# Substitutions in a minibinder against a Burkholderiales hydrogenase

Our target was a hydrogenase from Burkholderiales.

Target sequence: MCIGIPMQISRIEPGHAQCLGRGQTRRINTALVGRLQPGDWVLVFIDSAQELLSPERAQEINATLDLMEAALQGEAHDLSVGFALPSAMSQADMAALCGAPHP

Starting binder: SPSREELEEELRELASLMVQFLPVRMRGEESESEEEEEEEKELKRKIKRKLRRLRKRSKGNPEIAARLRGLDFIFRLMEEERAAAQ

Predicted complex (target, then binder):
Amino acid sequence: MCIGIPMQISRIEPGHAQCLGRGQTRRINTALVGRLQPGDWVLVFIDSAQELLSPERAQEINATLDLMEAALQGEAHDLSVGFALPSAMSQADMAALCGAPHP
Amino acid sequence: SPSREELEEELRELASLMVQFLPVRMRGEESESEEEEEEEKELKRKIKRKLRRLRKRSKGNPEIAARLRGLDFIFRLMEEERAAAQ
Repeated sequence: MCIGIPMQISRIEPGHAQCLGRGQTRRINTALVGRLQPGDWVLVFIDSAQELLSPERAQEINATLDLMEAALQGEAHDLSVGFALPSAMSQADMAALCGAPHP
Repeated sequence: SPSREELEEELRELASLMVQFLPVRMRGEESESEEEEEEEKELKRKIKRKLRRLRKRSKGNPEIAARLRGLDFIFRLMEEERAAAQ
């Protein structure tokens, strides 16, 4: 349905976890993933953790999302390697990359 | 052997193609005309060719290979999104 994003566990709760990632803090359903610890990375799709990620894989995915955000901003402004700030990217575009419905 | 700079430019080009491949609903478009479907198929083929080419050209460069794995993963998720929308 939507592109998943990497988020890092900050606190474990029964069946859920508080997660941080890409400028967001969200309470994520963790029922589909096994044992988790604070500091673990997970791929978050909608409101659920889909799989455990190694730190290296989380970095790879985040770098990919950064490249795509820059490319999206380049189509509107400049195609150079300048990384666009979140404020320069529309909320709808950012939400679509993170798996939220497009307005 | 391609330089790191050349590989980075190819990664940026690939990311640009993947942005164009974003599902129509993510870009606020709702048309699924026959012309748009053919453009989507061509874009998908182009992305796959670049992924395959870069995979070969990035052997021996772990940093570039890692970035390529990220792009490949996101592309597969995007393909799943489009299939589910049919």

Every structure and outcome here came from computational prediction, and none from measurement at the bench.

## 1. Position 77

We began with glutamine in place of Leu77, in the binder's third helix, and predicted affinity increased greatly. The starting design had no reliable placement on the target. Now Gln77 lay against target Ile3 and hydrogen-bonded to the backbone of Gly4. Leucine's side chain cannot make that bond, so the amide plausibly anchored the binder. This design became the template, the running best on which substitutions were made.

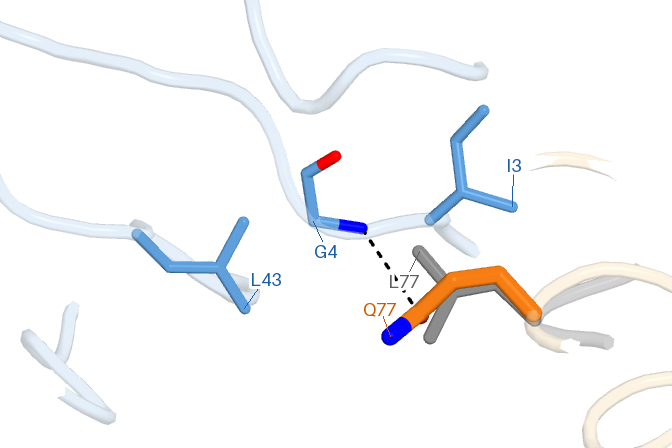
Glutamine in place of Leu77 near target Ile3 and Gly4, with the old side chain gray, the new one orange and target residues blue. Throughout, dashed lines are the polar contacts of just the one model drawn; only those that persist from model to model count as bonds in the text.

## 2. Positions 23 and 81

Next, leucine in place of Pro23 and alanine in place of Glu81 were predicted to impair binding severely. The binder's loop proline had touched target Met1, while Glu81, in helix 3, had met target Met1, Cys2 and Phe45. No dependable arrangement remained, and this step could not divide the blame.

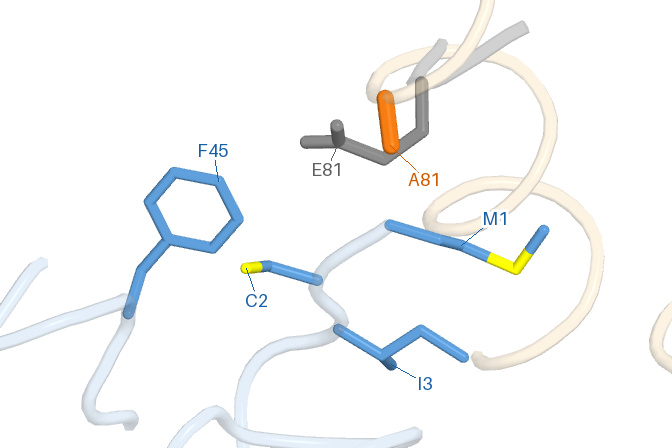
Alanine in place of Glu81, beside target Met1, Cys2 and Phe45.

## 3. Position 74

With glutamate in place of Ile74, predicted affinity decreased sharply. This helix 3 isoleucine had nestled among target Ile3, Thr64, Leu65 and Met68. Burying a charge in such a greasy patch is costly, which probably explained why the binder's placement became uncertain.

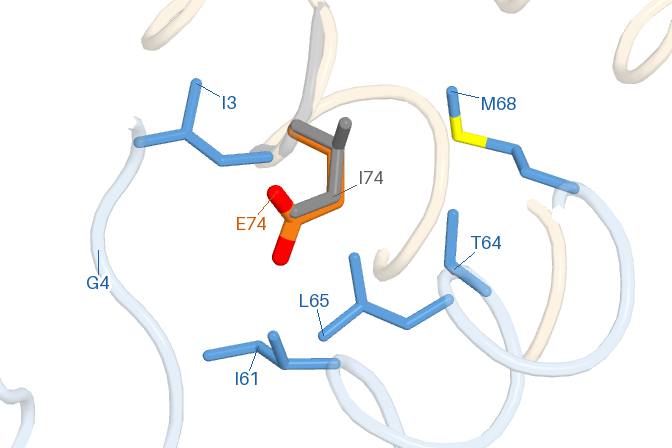
Glutamate in place of Ile74, laid onto the template's pose near target Ile3, Leu65 and Met68.

## 4. Position 70

Asparagine in place of Gly70, also in helix 3, was expected to reduce affinity greatly. Glycine's backbone had hydrogen-bonded to target Thr64. Asparagine bonded to target Arg57, Thr64 and the Glu60 backbone, but the binder shifted, and its Ala15 and Val19 lost target Met68. Making room for a side chain apparently cost more than the new bonds repaid.

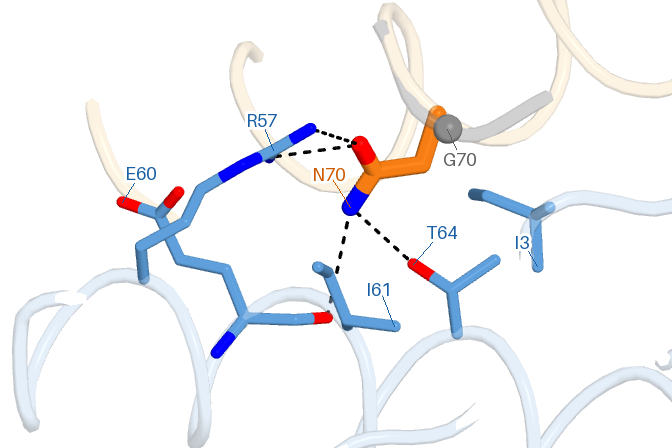
Asparagine in place of Gly70 near target Arg57, Glu60 and Thr64, with the old binder laid onto the new pose.

## 5. Position 22

Glutamate in place of Leu22 was predicted to be very harmful. This loop residue kept its contact with target Leu97 and added Met1, but a carboxylate likely suited those nonpolar neighbours poorly. The binder's third helix also lost contacts with target Glu60 and Thr64.

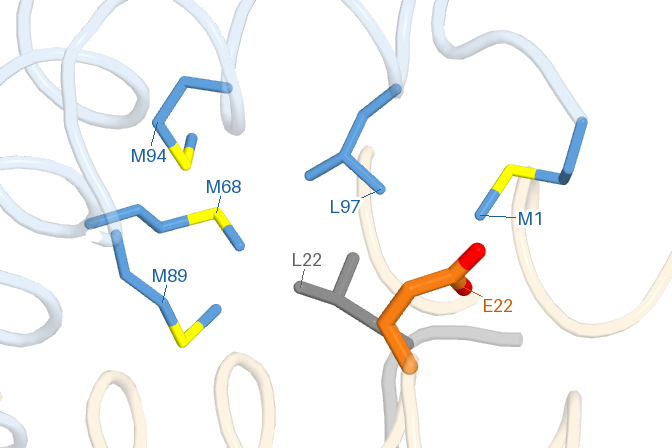
Glutamate in place of Leu22, near target Met1 and Leu97.

## 6. Position 15

Then came tryptophan in place of Ala15, in helix 1, with a large decrease in predicted affinity. Alanine had fitted against target Leu67 and Met68. Tryptophan met Met68 and Leu72 instead, with the binder docked differently, suggesting that the original space was too tight for its rings.

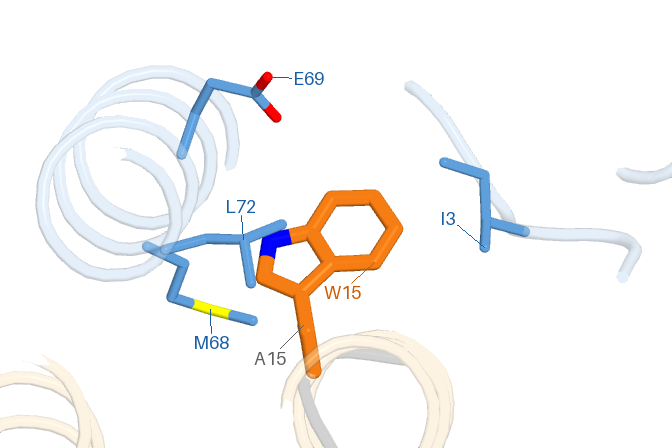
Tryptophan in place of Ala15 near target Met68 and Leu72, with the old binder laid onto the new pose.

## 7. Positions 23 and 69

Tyrosines in place of both Pro23 and Arg69 were predicted to impair binding. In a different pose, the loop's Tyr23 exchanged target Met1 for Gly4, Leu43 and Ile61, hydrogen-bonding to the Gly4 backbone. In helix 3, Arg69's salt bridge to target Glu60 disappeared, and Tyr69 found no lasting partner. Either substitution could have been responsible.

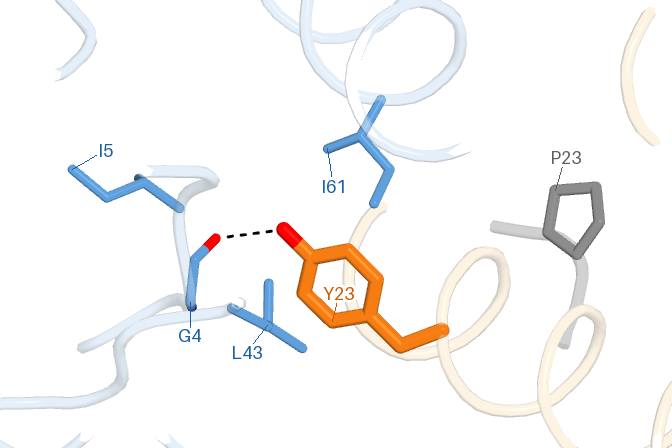
Tyrosine in place of Pro23 near target Gly4, Leu43 and Ile61, with the old binder laid onto the new pose.

## 8. Position 81

Predicted affinity decreased with glutamine in place of Glu81. Both versions of this helix 3 residue touched target Met1, Cys2 and Phe45, so the contacts offered no explanation. Since the shapes are so similar, the negative charge may have mattered.

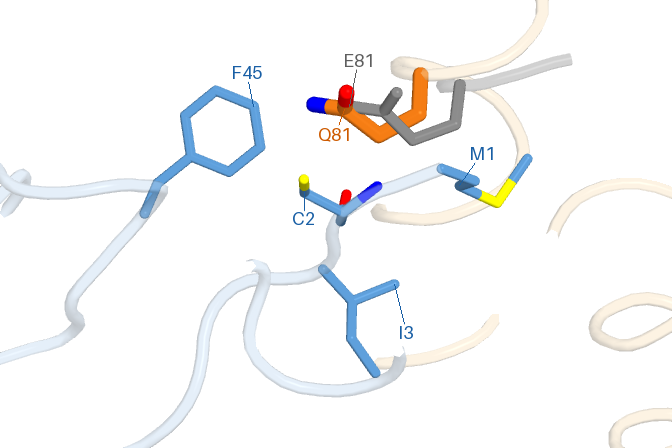
Glutamine in place of Glu81, beside target Met1, Cys2 and Phe45.

## 9. Positions 22 and 66

Together, phenylalanine in place of Leu22 and serine in place of Ala66 were expected to reduce affinity substantially. In the loop, Phe22 still reached target Leu97; in helix 3, Ser66 stayed against target Glu60 and added a hydrogen bond. Yet the binder shifted, and its Gly70 lost the bond to target Thr64. Perhaps one or both larger side chains disturbed the fit.

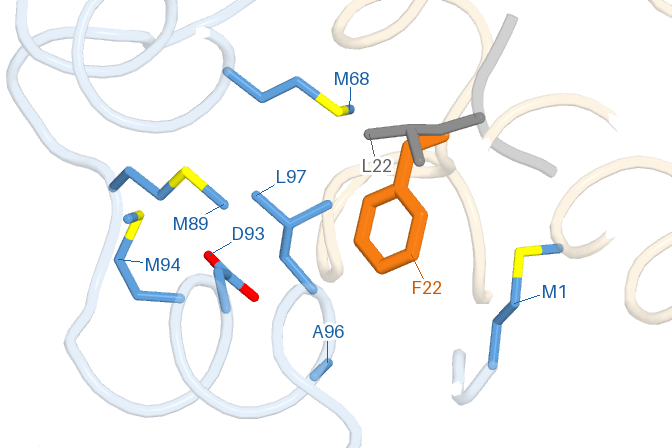
Phenylalanine in place of Leu22, near target Met68 and Leu97.

## 10. Positions 16 and 77

This step put leucine in place of both Ser16 and Gln77, and was predicted to be highly harmful. Ser16, in helix 1, had hydrogen-bonded to target Glu75, and Gln77 to the target's Gly4 backbone. Leucine could do neither, and no convincing pose emerged. Reversing step 1 may have been enough, so the serine's importance remained open.

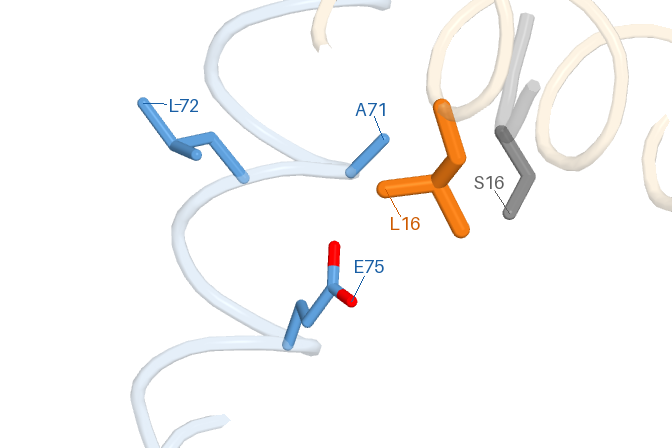
Leucine in place of Ser16, beside target Ala71, Leu72 and Glu75.

## 11. Position 23

On its own, leucine in place of Pro23 decreased predicted affinity steeply. Where proline had rested against target Met1, there was now no trustworthy placement, so this substitution sufficed to reproduce the loss in step 2. Proline's rigid ring may have held the loop in a useful shape.

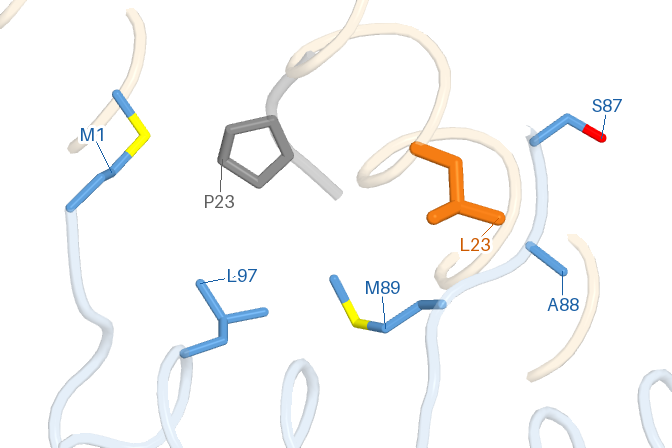
Leucine in place of Pro23, laid onto the template's pose near target Met1 and Leu97.

## 12. Positions 67 and 74

Phenylalanine in place of Arg67, with glutamate in place of Ile74, was predicted to impair binding badly. In helix 3, Arg67 had only grazed target Thr64 and Leu67, whereas Ile74 had occupied the nonpolar patch. Docking became uncertain, as it had with Glu74 alone, and phenylalanine provided no rescue.

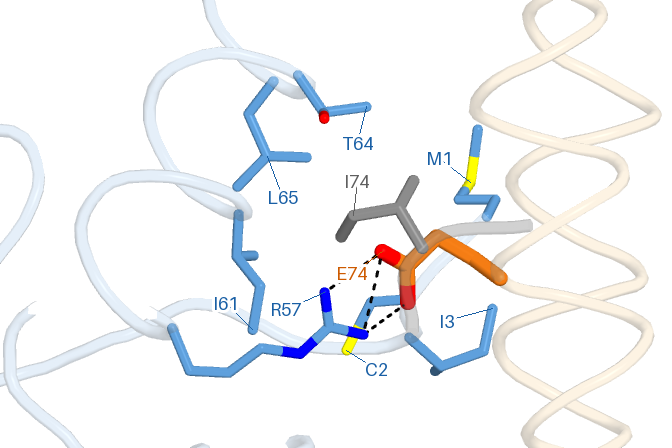
Glutamate in place of Ile74, near target Ile3, Thr64 and Leu65.

## 13. Positions 23 and 26

Back in the loop, tyrosine in place of Pro23 and tryptophan in place of Met26 were expected to reduce affinity greatly. The old residues had touched target Met1 and Leu97, respectively. In a new orientation, Tyr23 met target Gly4 and Ile61, and Trp26 lay against target Arg57. Every variant lacking Pro23 had now changed or lost its pose, consistent with a structural role, although tryptophan may have contributed here.

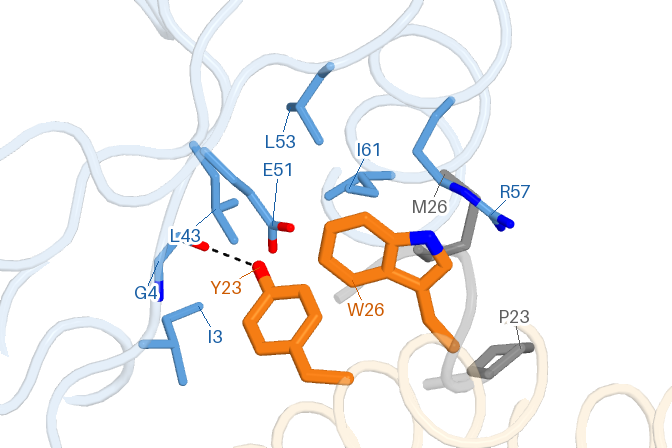
Tyrosine in place of Pro23 and tryptophan in place of Met26 near target Gly4, Arg57 and Ile61, with the old binder laid onto the new pose.

## 14. Positions 12 and 81

With isoleucine in place of Arg12 and tyrosine in place of Glu81, predicted affinity decreased markedly. In helix 1, Ile12 traded a faint contact with target Leu67 for Ala76 and Leu79. Tyr81 kept target Met1 but lost Cys2 and Phe45, and the binder's Gly70 no longer bonded to target Thor64. Step 8 made position 81 a reasonable suspect, without clearing position 12.

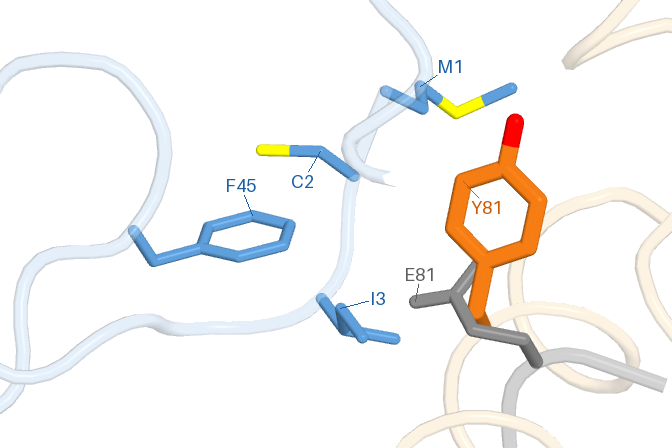
Tyrosine in place of Glu81, with target Met1, Cys2 and Phe45.

## 15. Positions 66 and 73

Glycine in place of Ala66, alongside leucine in place of Phe73, was predicted to be very harmful. Ala66 had touched target Glu60, and Phe73 had covered target Leu43, Arg57 and Ile61. The variant had no clear binding position. Glycine may have loosened helix 3, or leucine may have left the ring's space underfilled.

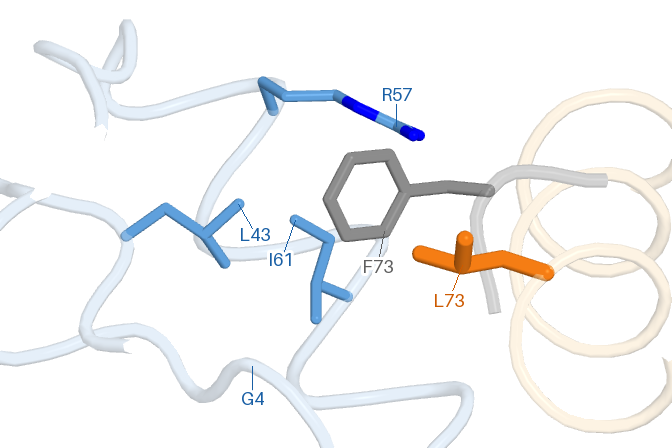
Leucine in place of Phe73, near target Leu43, Arg57 and Ile61.

## 16. Positions 27 and 71

Glutamine in place of Arg27, alongside phenylalanine in place of Leu71, was predicted to improve binding. Loop position 27 had no persistent target contact before or after. In helix 3, Phe71 kept leucine's contact and backbone hydrogen bond with target Thr64 and also reached Leu67, plausibly extending the nonpolar interface. Elsewhere, binder Arg25 gained a salt bridge to target Glu75, while binder Gly70 lost its bond to Thr64. Neither substitution could be credited alone, and both entered the template.

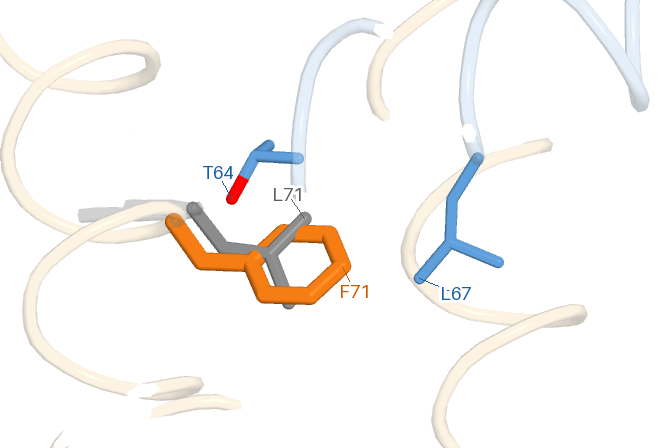
Phenylalanine in place of Leu71, beside target Thr64 and Leu67.

## What this target wanted

The best design came from step 16 and carried Gln27, Phe71 and Gln77. Its interface was confidently modelled, and its predicted affinity was far above that of the start.

Final binder: SPSREELEEELRELASLMVQFLPVRMQGEESESEEEEEEEKELKRKIKRKLRRLRKRSKGNPEIAARLRGFDFIFRQMEEERAAAQ

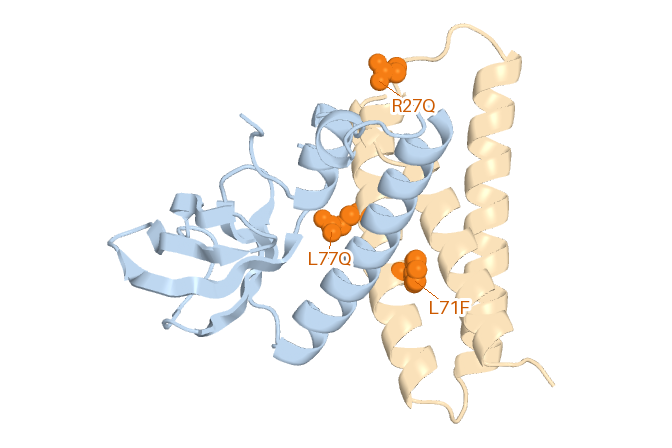
The final complex, with the target pale blue, the binder pale orange and the substituted side chains as orange spheres.

So what did the predictions favor? Helix 3 carried much of the interface. It called for glutamine at 77 to bond with the target's Gly4 backbone, nonpolar Ile74 against target Ile3, Leu65 and Met68, and glutamate at 81 beside target Cys2 and Phe45. Aromatic rings at 71 and 73, and Arg69 paired with target Glu56 and Glu60, also featured, though those positions were changed only in pairs.

The predictions further favored small residues at binder positions 15 and 70, proline at 23, and leucine at 22, which joined binder Met18 and Val19 around target Met68. They argued against acidic groups in nonpolar patches, bulk in tight spaces, and extra hydrogen bonds gained at the price of moving the binder.